Interviewer: The starting design is a 65-residue minibinder: SAARNFRLFFKYPMGDPKLFLKHLRSFKKHGKITEEIKEIIKENEEYFEEELDPEDFEEYKEIAS

Its target is an HD domain-containing protein from Hyphomicrobiales: MLHRAAKIAEQAHSGQKEKTGRPYIEHLRRVADSVETLDEKTVAYLHDVVEKGEGWSLERLKQAGFSSSVIAAVDALTKRMDESEEGSILRAASNELALPVKIADLRDNLWQAHQAGIAPDRYETGLSILSDVIARGGHSV

Backbone model:
């Protein structure tokens, strides 16, 4: 499943760029490399495919054979209409599989912002929200 | 675990040392500096000694004590 997720991400994000101007897949590889489990790495590759990948949906990920836990984590990481930035972060934090991926995603975006000379504040704020969630006991199933 | 997720704030990239200390303050405020977290703090002491100014580094060490 991990190899399939990486292939989907490479194809779905073809031609897309990260904040540094490098291929978007490099962002996903760094996020996947910083998390531990096969499911976390799978979610890392897929976490933006619904939002940024043309023609991808949670249903297509199910049809591709991904588990319900992977699909639920991708859903928790997919921003919804009318959802605040803080609300989307807190929703990701409520999913045990999504949480480590969200931390890694925000850290990679912070690194990218520093490389590109972009204001880091948004990513620093997001990481502080997650740190507080974990410090208060966090969510675990 | 909380400790495993905590390690992620720190691993990639090598991070902002002051932001990491801000995270440790949040954990301390909520009584969450567990023995496992103290081990993480100690494992990385040499890095933070190099990266933090002396006042912040003394606070970093104190959190693990």
């Amino acid at each position: 499943m991990l190899h399939r997720a990486a292939k989907i991400a490479e194809q779905a994000h073809s031609g897309q760029k990260e904040k540094t101007g490098r291929p978007y897949i490099e962002h996903l590889r760094r996020v996947a490399d910083s998390v531990e489990t096969l499911d976390e790495k799978t979610v890392a590759y897929l976490h933006d495919v619904v939002e940024k990948g043309e023609g991808w949906s949670l249903e297509r990920l199910k049809q591709a054979g991904f588990s319900s836990s992977v699909i639920a984590a991708v859903d928790a990481l997919t921003k919804r209409m009318d959802e605040s930035e803080e609300g989307s972060i807190l929703r990701a934090a409520s999913n045990e599989l999504a949480l480590p991926v969200k931390i890694a995603d925000l850290r990679d975006n912070l690194w990218q912002a520093h490389q590109a000379g972009i204001a880091p504040d948004r990513y620093e704020t997001g990481l502080s929200i997650l740190s507080d969630v974990i410090a208060r006991g966090g969510h675990s199933v | 675990s909380a400790a495993r997720n905590f390690r992620l704030f720190f691993k990639y990239p090598m991070g902002d040392p002051k932001l990491f200390l801000k995270h440790l303050r949040s954990f301390k405020k909520h009584g969450k500096i567990t023995e496992e977290i103290k081990e993480i703090i100690k494992e990385n002491e040499e890095y933070f000694e190099e990266e933090l100014d002396p006042e912040d580094f003394e606070e970093y060490k104190e959190i693990a004590s």

How do they sit together?

Designer: The structures and binding effects here all come from a model, not from experiments. On the binder's first helix, N5, L8 and F9 cover a hydrophobic target patch that includes L99, P100, I103 and L127, while R4 forms salt bridges with target E36 and E40. The binder's loop residue Y12 hydrogen-bonds to target R107 and D108. Its second helix lays H23, S26, F27 and H30 along the target helix from L127 to R136.

Interviewer: So if I introduce Y12N and H23L, does binding go down?

Designer: No, it is predicted to hold steady. Binder N12 keeps the backbone hydrogen bond to target R107 but loses S34 and D108. Binder L23 still touches target S131, without histidine's hydrogen bond or its contact with L127. The contacts don't explain why these losses are tolerated. The starting design stays.

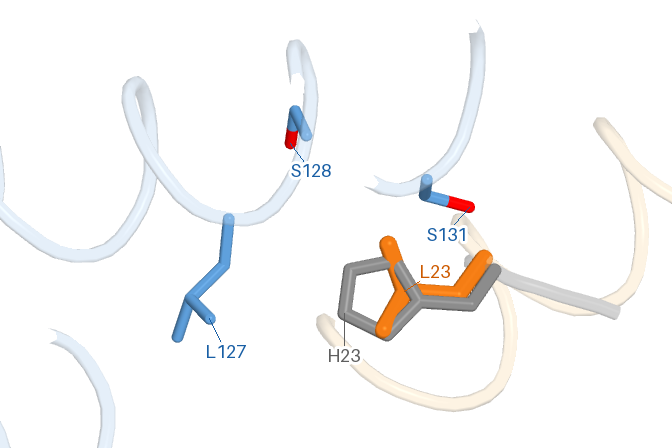
H23L beside target L127, S128 and S131, with the old side chain gray, the new one orange and target residues blue. Only one of the repeated predictions is pictured each time, with dashes for its possible hydrogen bonds; the text goes by what most predictions agree on, which may be fewer bonds.

Interviewer: Do F27Y and K32E make it a weaker binder?

Designer: Yes, weaker in the prediction, and both are dropped. Binder F27 rests on target I134 and A135, and the binder's loop residue K32 also meets A135. The variant has no reliable pose, but a hydroxyl or a negative charge may suit that nonpolar spot poorly.

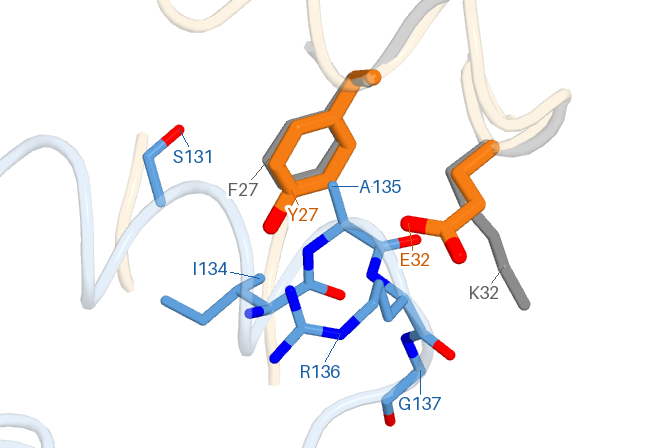
F27Y and K32E, laid onto the earlier pose, near target I134, A135 and R136.

Interviewer: Is the variant with R4L, L8F, S26Q and F27W an upgrade or a downgrade?

Designer: A predicted downgrade, so the starting design stands. The model cannot place it with confidence. Leucine cannot make the salt bridges to target E36 and E40, and the other three replacements add bulk at existing contacts. Any of them could be responsible.

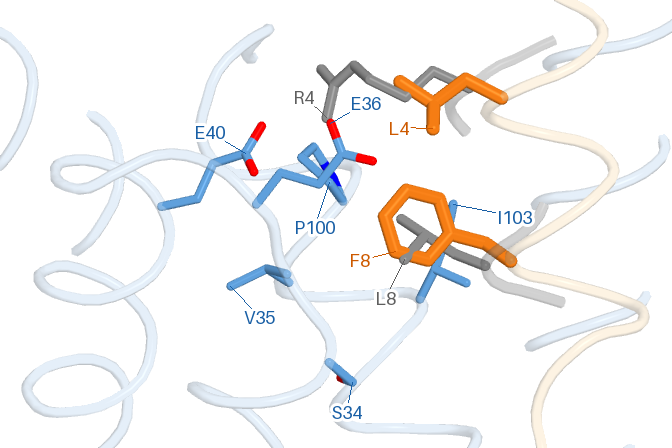
L8F and R4L near target E36, E40, P100 and I103.

Interviewer: If I introduce A2L and H23F, does binding drop?

Designer: No, predicted binding goes up, and this becomes the best design so far. Binder F23 gives up the hydrogen bond to target S131 but lies against L127, S128 and S131. Binder position 2 only grazes target I134 either way, and binder K11 gains contact with target S34. The phenyl ring's broader packing is a plausible cause, though the step doesn't isolate it.

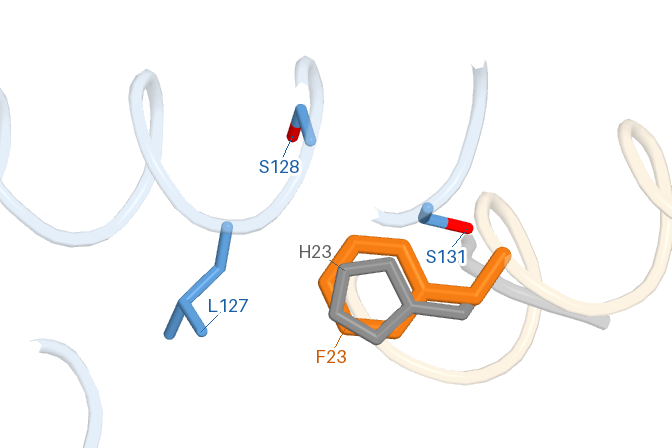
H23F beside target L127, S128 and S131.

Interviewer: Do Y12M and F20V weaken that design?

Designer: No, computed binding is about unchanged, and neither is kept. Binder Y12 here packs and hydrogen-bonds with target R107 and W111, whereas methionine only brushes R107. Binder position 20 contributes little before or after. Why the lost tyrosine contacts cost so little is unclear.

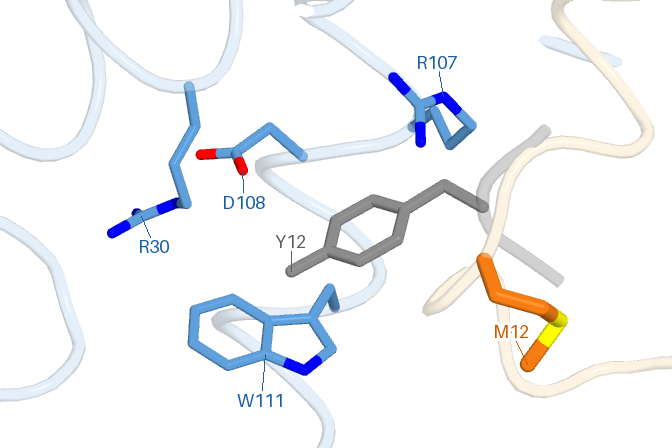
Y12M near target R30, R107, D108 and W111.

Interviewer: Is N5L alone an upgrade or a downgrade?

Designer: A predicted upgrade, and it is carried forward. On the binder's first helix, asparagine touches only target L99, while leucine also reaches P100, I103, I134 and V141. Binder S1 gains a backbone hydrogen bond with target V141 too. This replacement earns the credit by itself, probably because leucine covers hydrophobic surface without burying a polar amide.

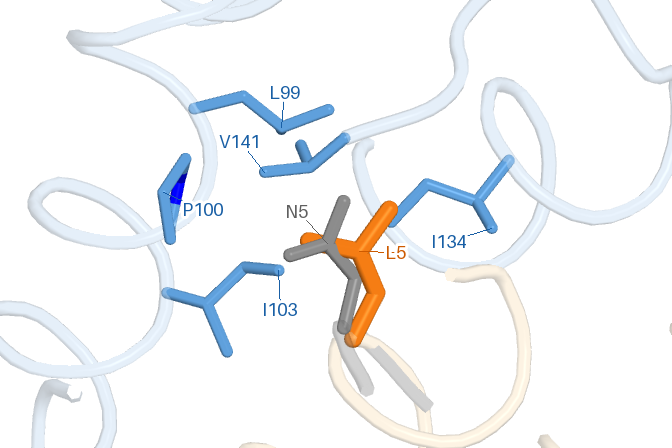
N5L among target L99, P100, I103, I134 and V141.

Interviewer: If I add F23Y and H30P, does binding go down?

Designer: Yes, it drops sharply in the model, so neither stays. Binder Y23 meets the same target residues as phenylalanine, but binder P30 loses histidine's hold on target A135 and R136. Proline also tends to disrupt helices, making it a natural suspect, although the tyrosine isn't cleared.

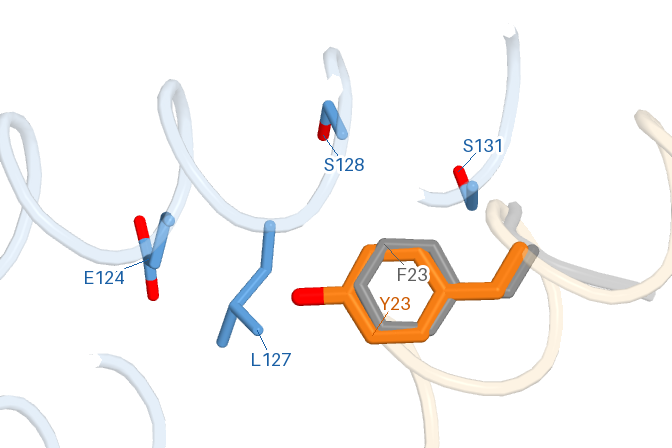
F23Y beside target E124, L127, S128 and S131.

Interviewer: Do R4M and P13W make it a weaker binder?

Designer: Yes, it is predicted to be far weaker, with no dependable pose, and both are discarded. Methionine lacks the charge that pairs binder R4 with target E36 and E40. Tryptophan replaces a loop proline that hardly meets target R107 but may shape the binder's loop. Either change could matter.

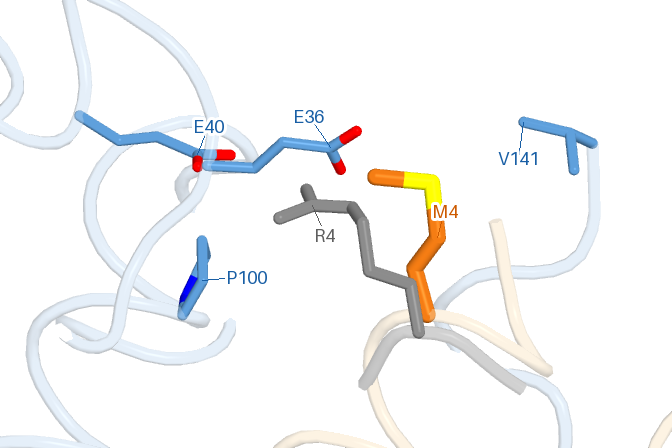
R4M near target E36, E40, P100 and V141.

Interviewer: Is F9D with F10Y an upgrade or a downgrade?

Designer: A large predicted downgrade, and it isn't kept. Binder F9 nestles among target I103, L127, L130, S131 and I134. Aspartate trades that for a salt bridge to target R107, and binder Y10 makes no lasting contact. The binder shifts, and its L5 and L8 lose some packing. A charge probably fits this greasy patch badly.

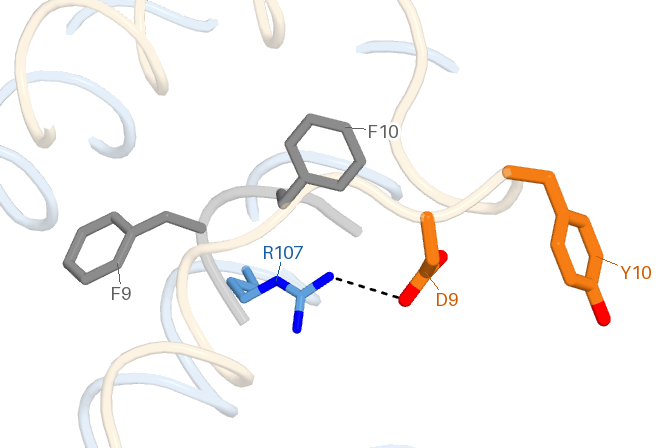
F9D and F10Y near target R107, with the old binder laid onto the new pose.

Interviewer: If I introduce F9L, G15K, F20P and S26T, does binding fall?

Designer: No, modelled binding rises, and all four join the best design so far. Binder T26 moves its hydrogen bond from target D132 to S131 and packs against both. Binder L9 keeps only the backbone bond to target R107, which the binder's K15 skims, and its P20 has no stable contact.

Elsewhere, binder L2, L8 and P13 gain target I134, A104 and R30 respectively, while binder L19 and F23 lose target E124 and S128. The new packing may outweigh the losses, but no one replacement can claim the gain.

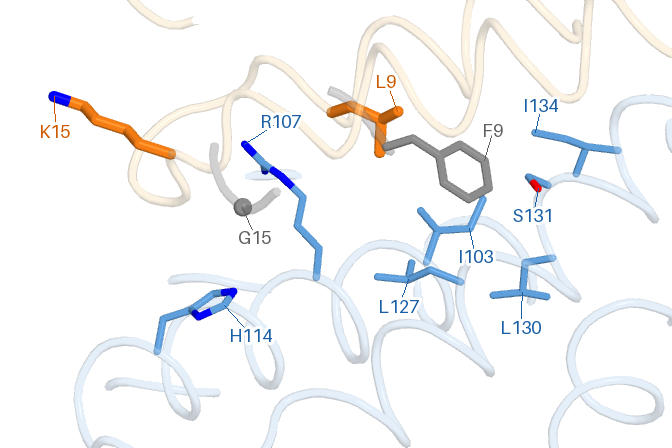
F9L and G15K near target I103, R107, H114, L127 and I134.

Interviewer: Do L9P and L19K weaken it?

Designer: Yes, greatly, by prediction, and both are dropped. With no trustworthy pose, I can only infer why. Proline may distort the first helix where its backbone bonds to target R107. Lysine puts a positive charge where binder L19 lies against target L127 and the equally positive R107.

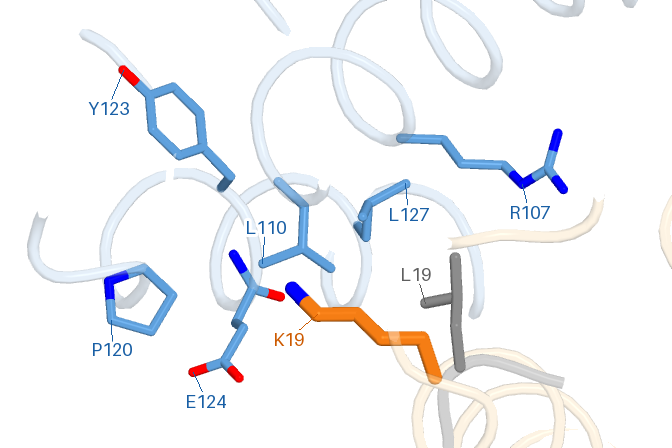
L19K, laid onto the earlier pose, near target R107, L110, E124 and L127.

Interviewer: Is M14I with K32W an upgrade or a downgrade?

Designer: A steep downgrade in the model, which finds no convincing pose, so neither is kept. Both are binder loop positions: M14 contacts target R107 and W111, and K32 hydrogen-bonds to the backbone of target A135. Branched isoleucine or bulky tryptophan may not fit where those flexible side chains do.

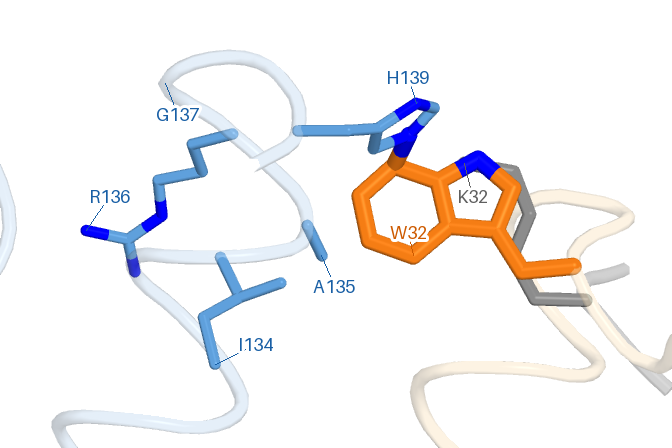
K32W near target I134, A135, R136, G137 and H139.

Interviewer: If I introduce R4K, L5F, L9K and L19R, does binding go down?

Designer: Yes, expected binding falls a long way, and the set is rejected. Its placement is uncertain. Binder K4 preserves the charge, but F5 may crowd the patch around target L99 and P100, and binder K9 and R19 may repel target R107. The step can't separate these effects.

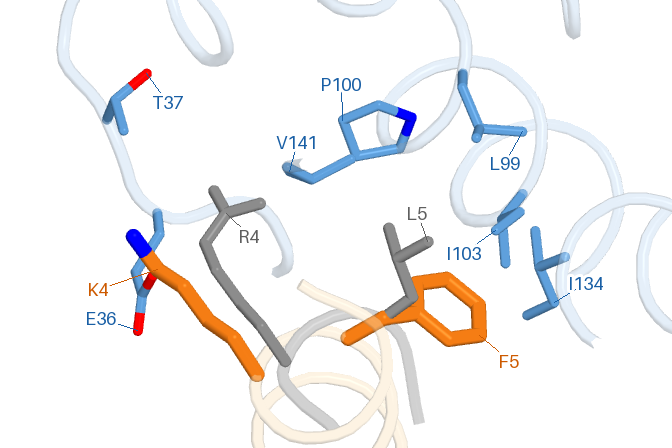
L5F and R4K, laid onto the earlier pose, near target E36, L99, P100 and I103.

Interviewer: Do L19T and I41M make it a weaker binder?

Designer: No, a stronger one by prediction, and both are carried forward. Binder T19 keeps target R107 and lets go of L127, while binder position 41, on the third helix, has no steady contact either way. Binder Y12 now packs against target R107 and D108 and hydrogen-bonds to D108, though binder R4, L5 and L8 lose some packing. A better-seated loop may explain the gain, and either replacement could contribute.

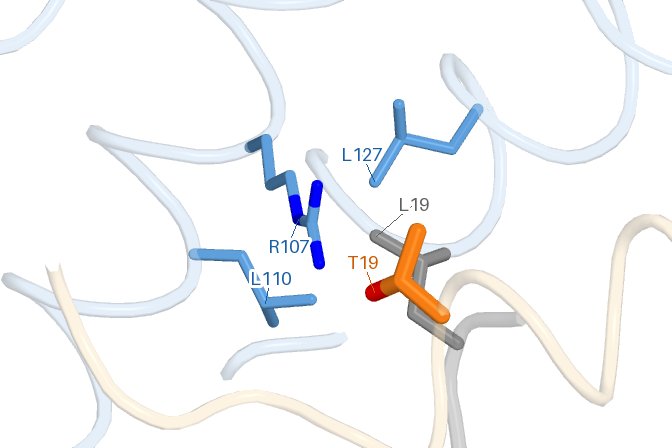
L19T beside target R107, L110 and L127.

Interviewer: Is the variant with K11D, K15Q, T19S and F23Y an upgrade or a downgrade?

Designer: A large computed downgrade, so none is kept. Binder D11 loses target S34 and V35, binder S19 loses target R107, and binder Y23 loses target I134. The pose moves, pulling binder Y12 off target D108 and W111. Binder Q15 settles on target R107, and binder R4 and L8 regain packing, but apparently that doesn't compensate.

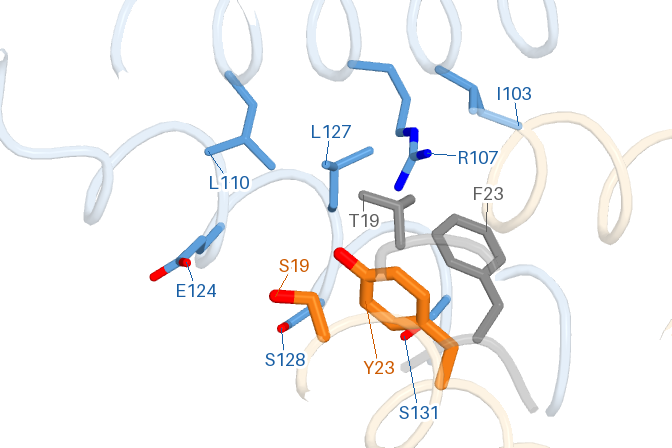
F23Y and T19S near target R107, E124, L127 and S131.

Interviewer: If I introduce L5R, F10D, Y12K and F27V, does binding drop?

Designer: Yes, predicted binding drops heavily, no clear pose emerges, and the set is discarded. Binder R5 brings charge to the hydrophobic patch, K12 removes the ring beside target W111, and binder V27 offers target I134 and A135 less surface. Binder F10 has little contact to lose. Several of these changes may add up.

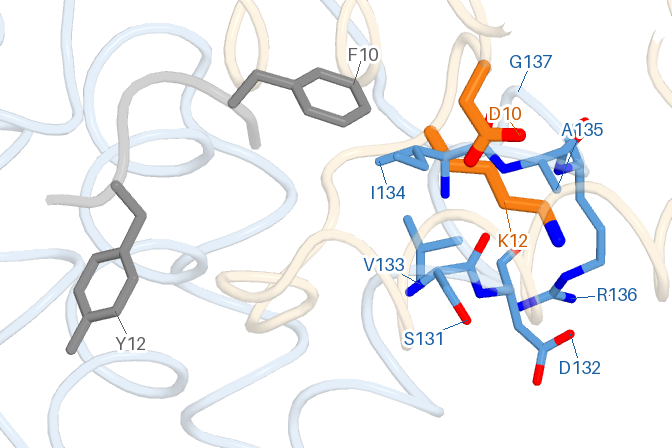
Y12K and F10D, laid onto the earlier pose, with target residues S131 through G137.

Interviewer: Does Y12L alone make it a weaker binder?

Designer: Yes, far weaker in the prediction, so tyrosine stays. Leucine keeps neither the packing against target R107, D108 and W111 nor the hydrogen bond to D108, and binder L2, L5 and P13 lose contacts too. Tyrosine seems to anchor this version of the loop. Yet asparagine and methionine are tolerated in earlier paired steps, so its importance probably depends on the surrounding design.

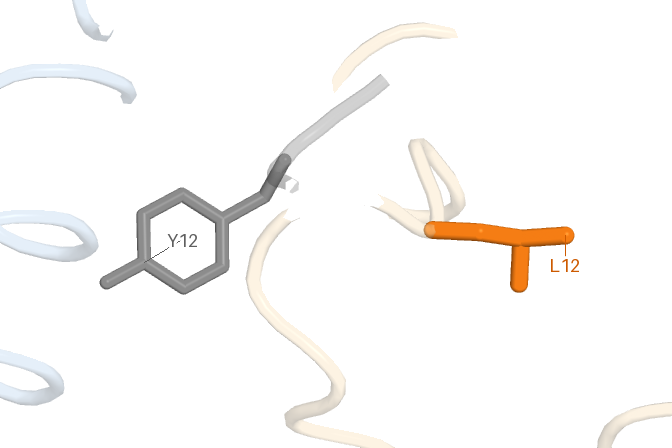
Y12L, with the old binder laid onto the new pose and no target residue close enough to draw.

Interviewer: Which design is best overall?

Designer: The one carrying A2L, N5L, F9L, G15K, L19T, F20P, H23F, S26T and I41M. It is predicted to bind far better than the start, with a confidently modelled interface. Its sequence is: SLARLFRLLFKYPMKDPKTPLKFLRTFKKHGKITEEIKEIMKENEEYFEEELDPEDFEEYKEIAS

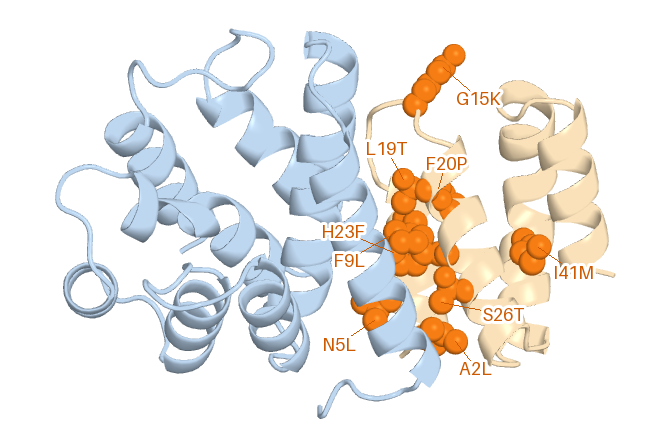
The whole final complex, with the target pale blue, the binder pale orange and side chains that differ from the start as orange spheres.

Interviewer: What does this target want from a binder?

Designer: The predictions favor hydrophobic packing bordered by well-matched polar groups. On the binder's first helix, that means leucine at 5 against target L99, P100 and I134, the clearest single gain. Arginine at binder position 4 pairs with target E36 and E40, and lysine at 11 lies on target S34 and V35.

In the binder's loop, they favor tyrosine at 12 against target R107, D108 and W111, at least in the final design. Target R107 is a hub, also engaged by the backbone of binder L9, a salt bridge from binder D16 and packing from binder T19 and P20.

Along the binder's second helix, they favor phenylalanines at 23 and 27 over target L127, I134 and A135, threonine at 26 by target S131 and D132, and histidine at 30 against target A135 and R136.

They disfavor leucine at binder position 12. Variants also fare poorly with charges at 5, 9 or 19, a neutral residue at 4, proline at 9 or 30, tyrosine at 23, or replacements at 27 or 32. Those warnings come from combined replacements, so each is a risk rather than an established cause.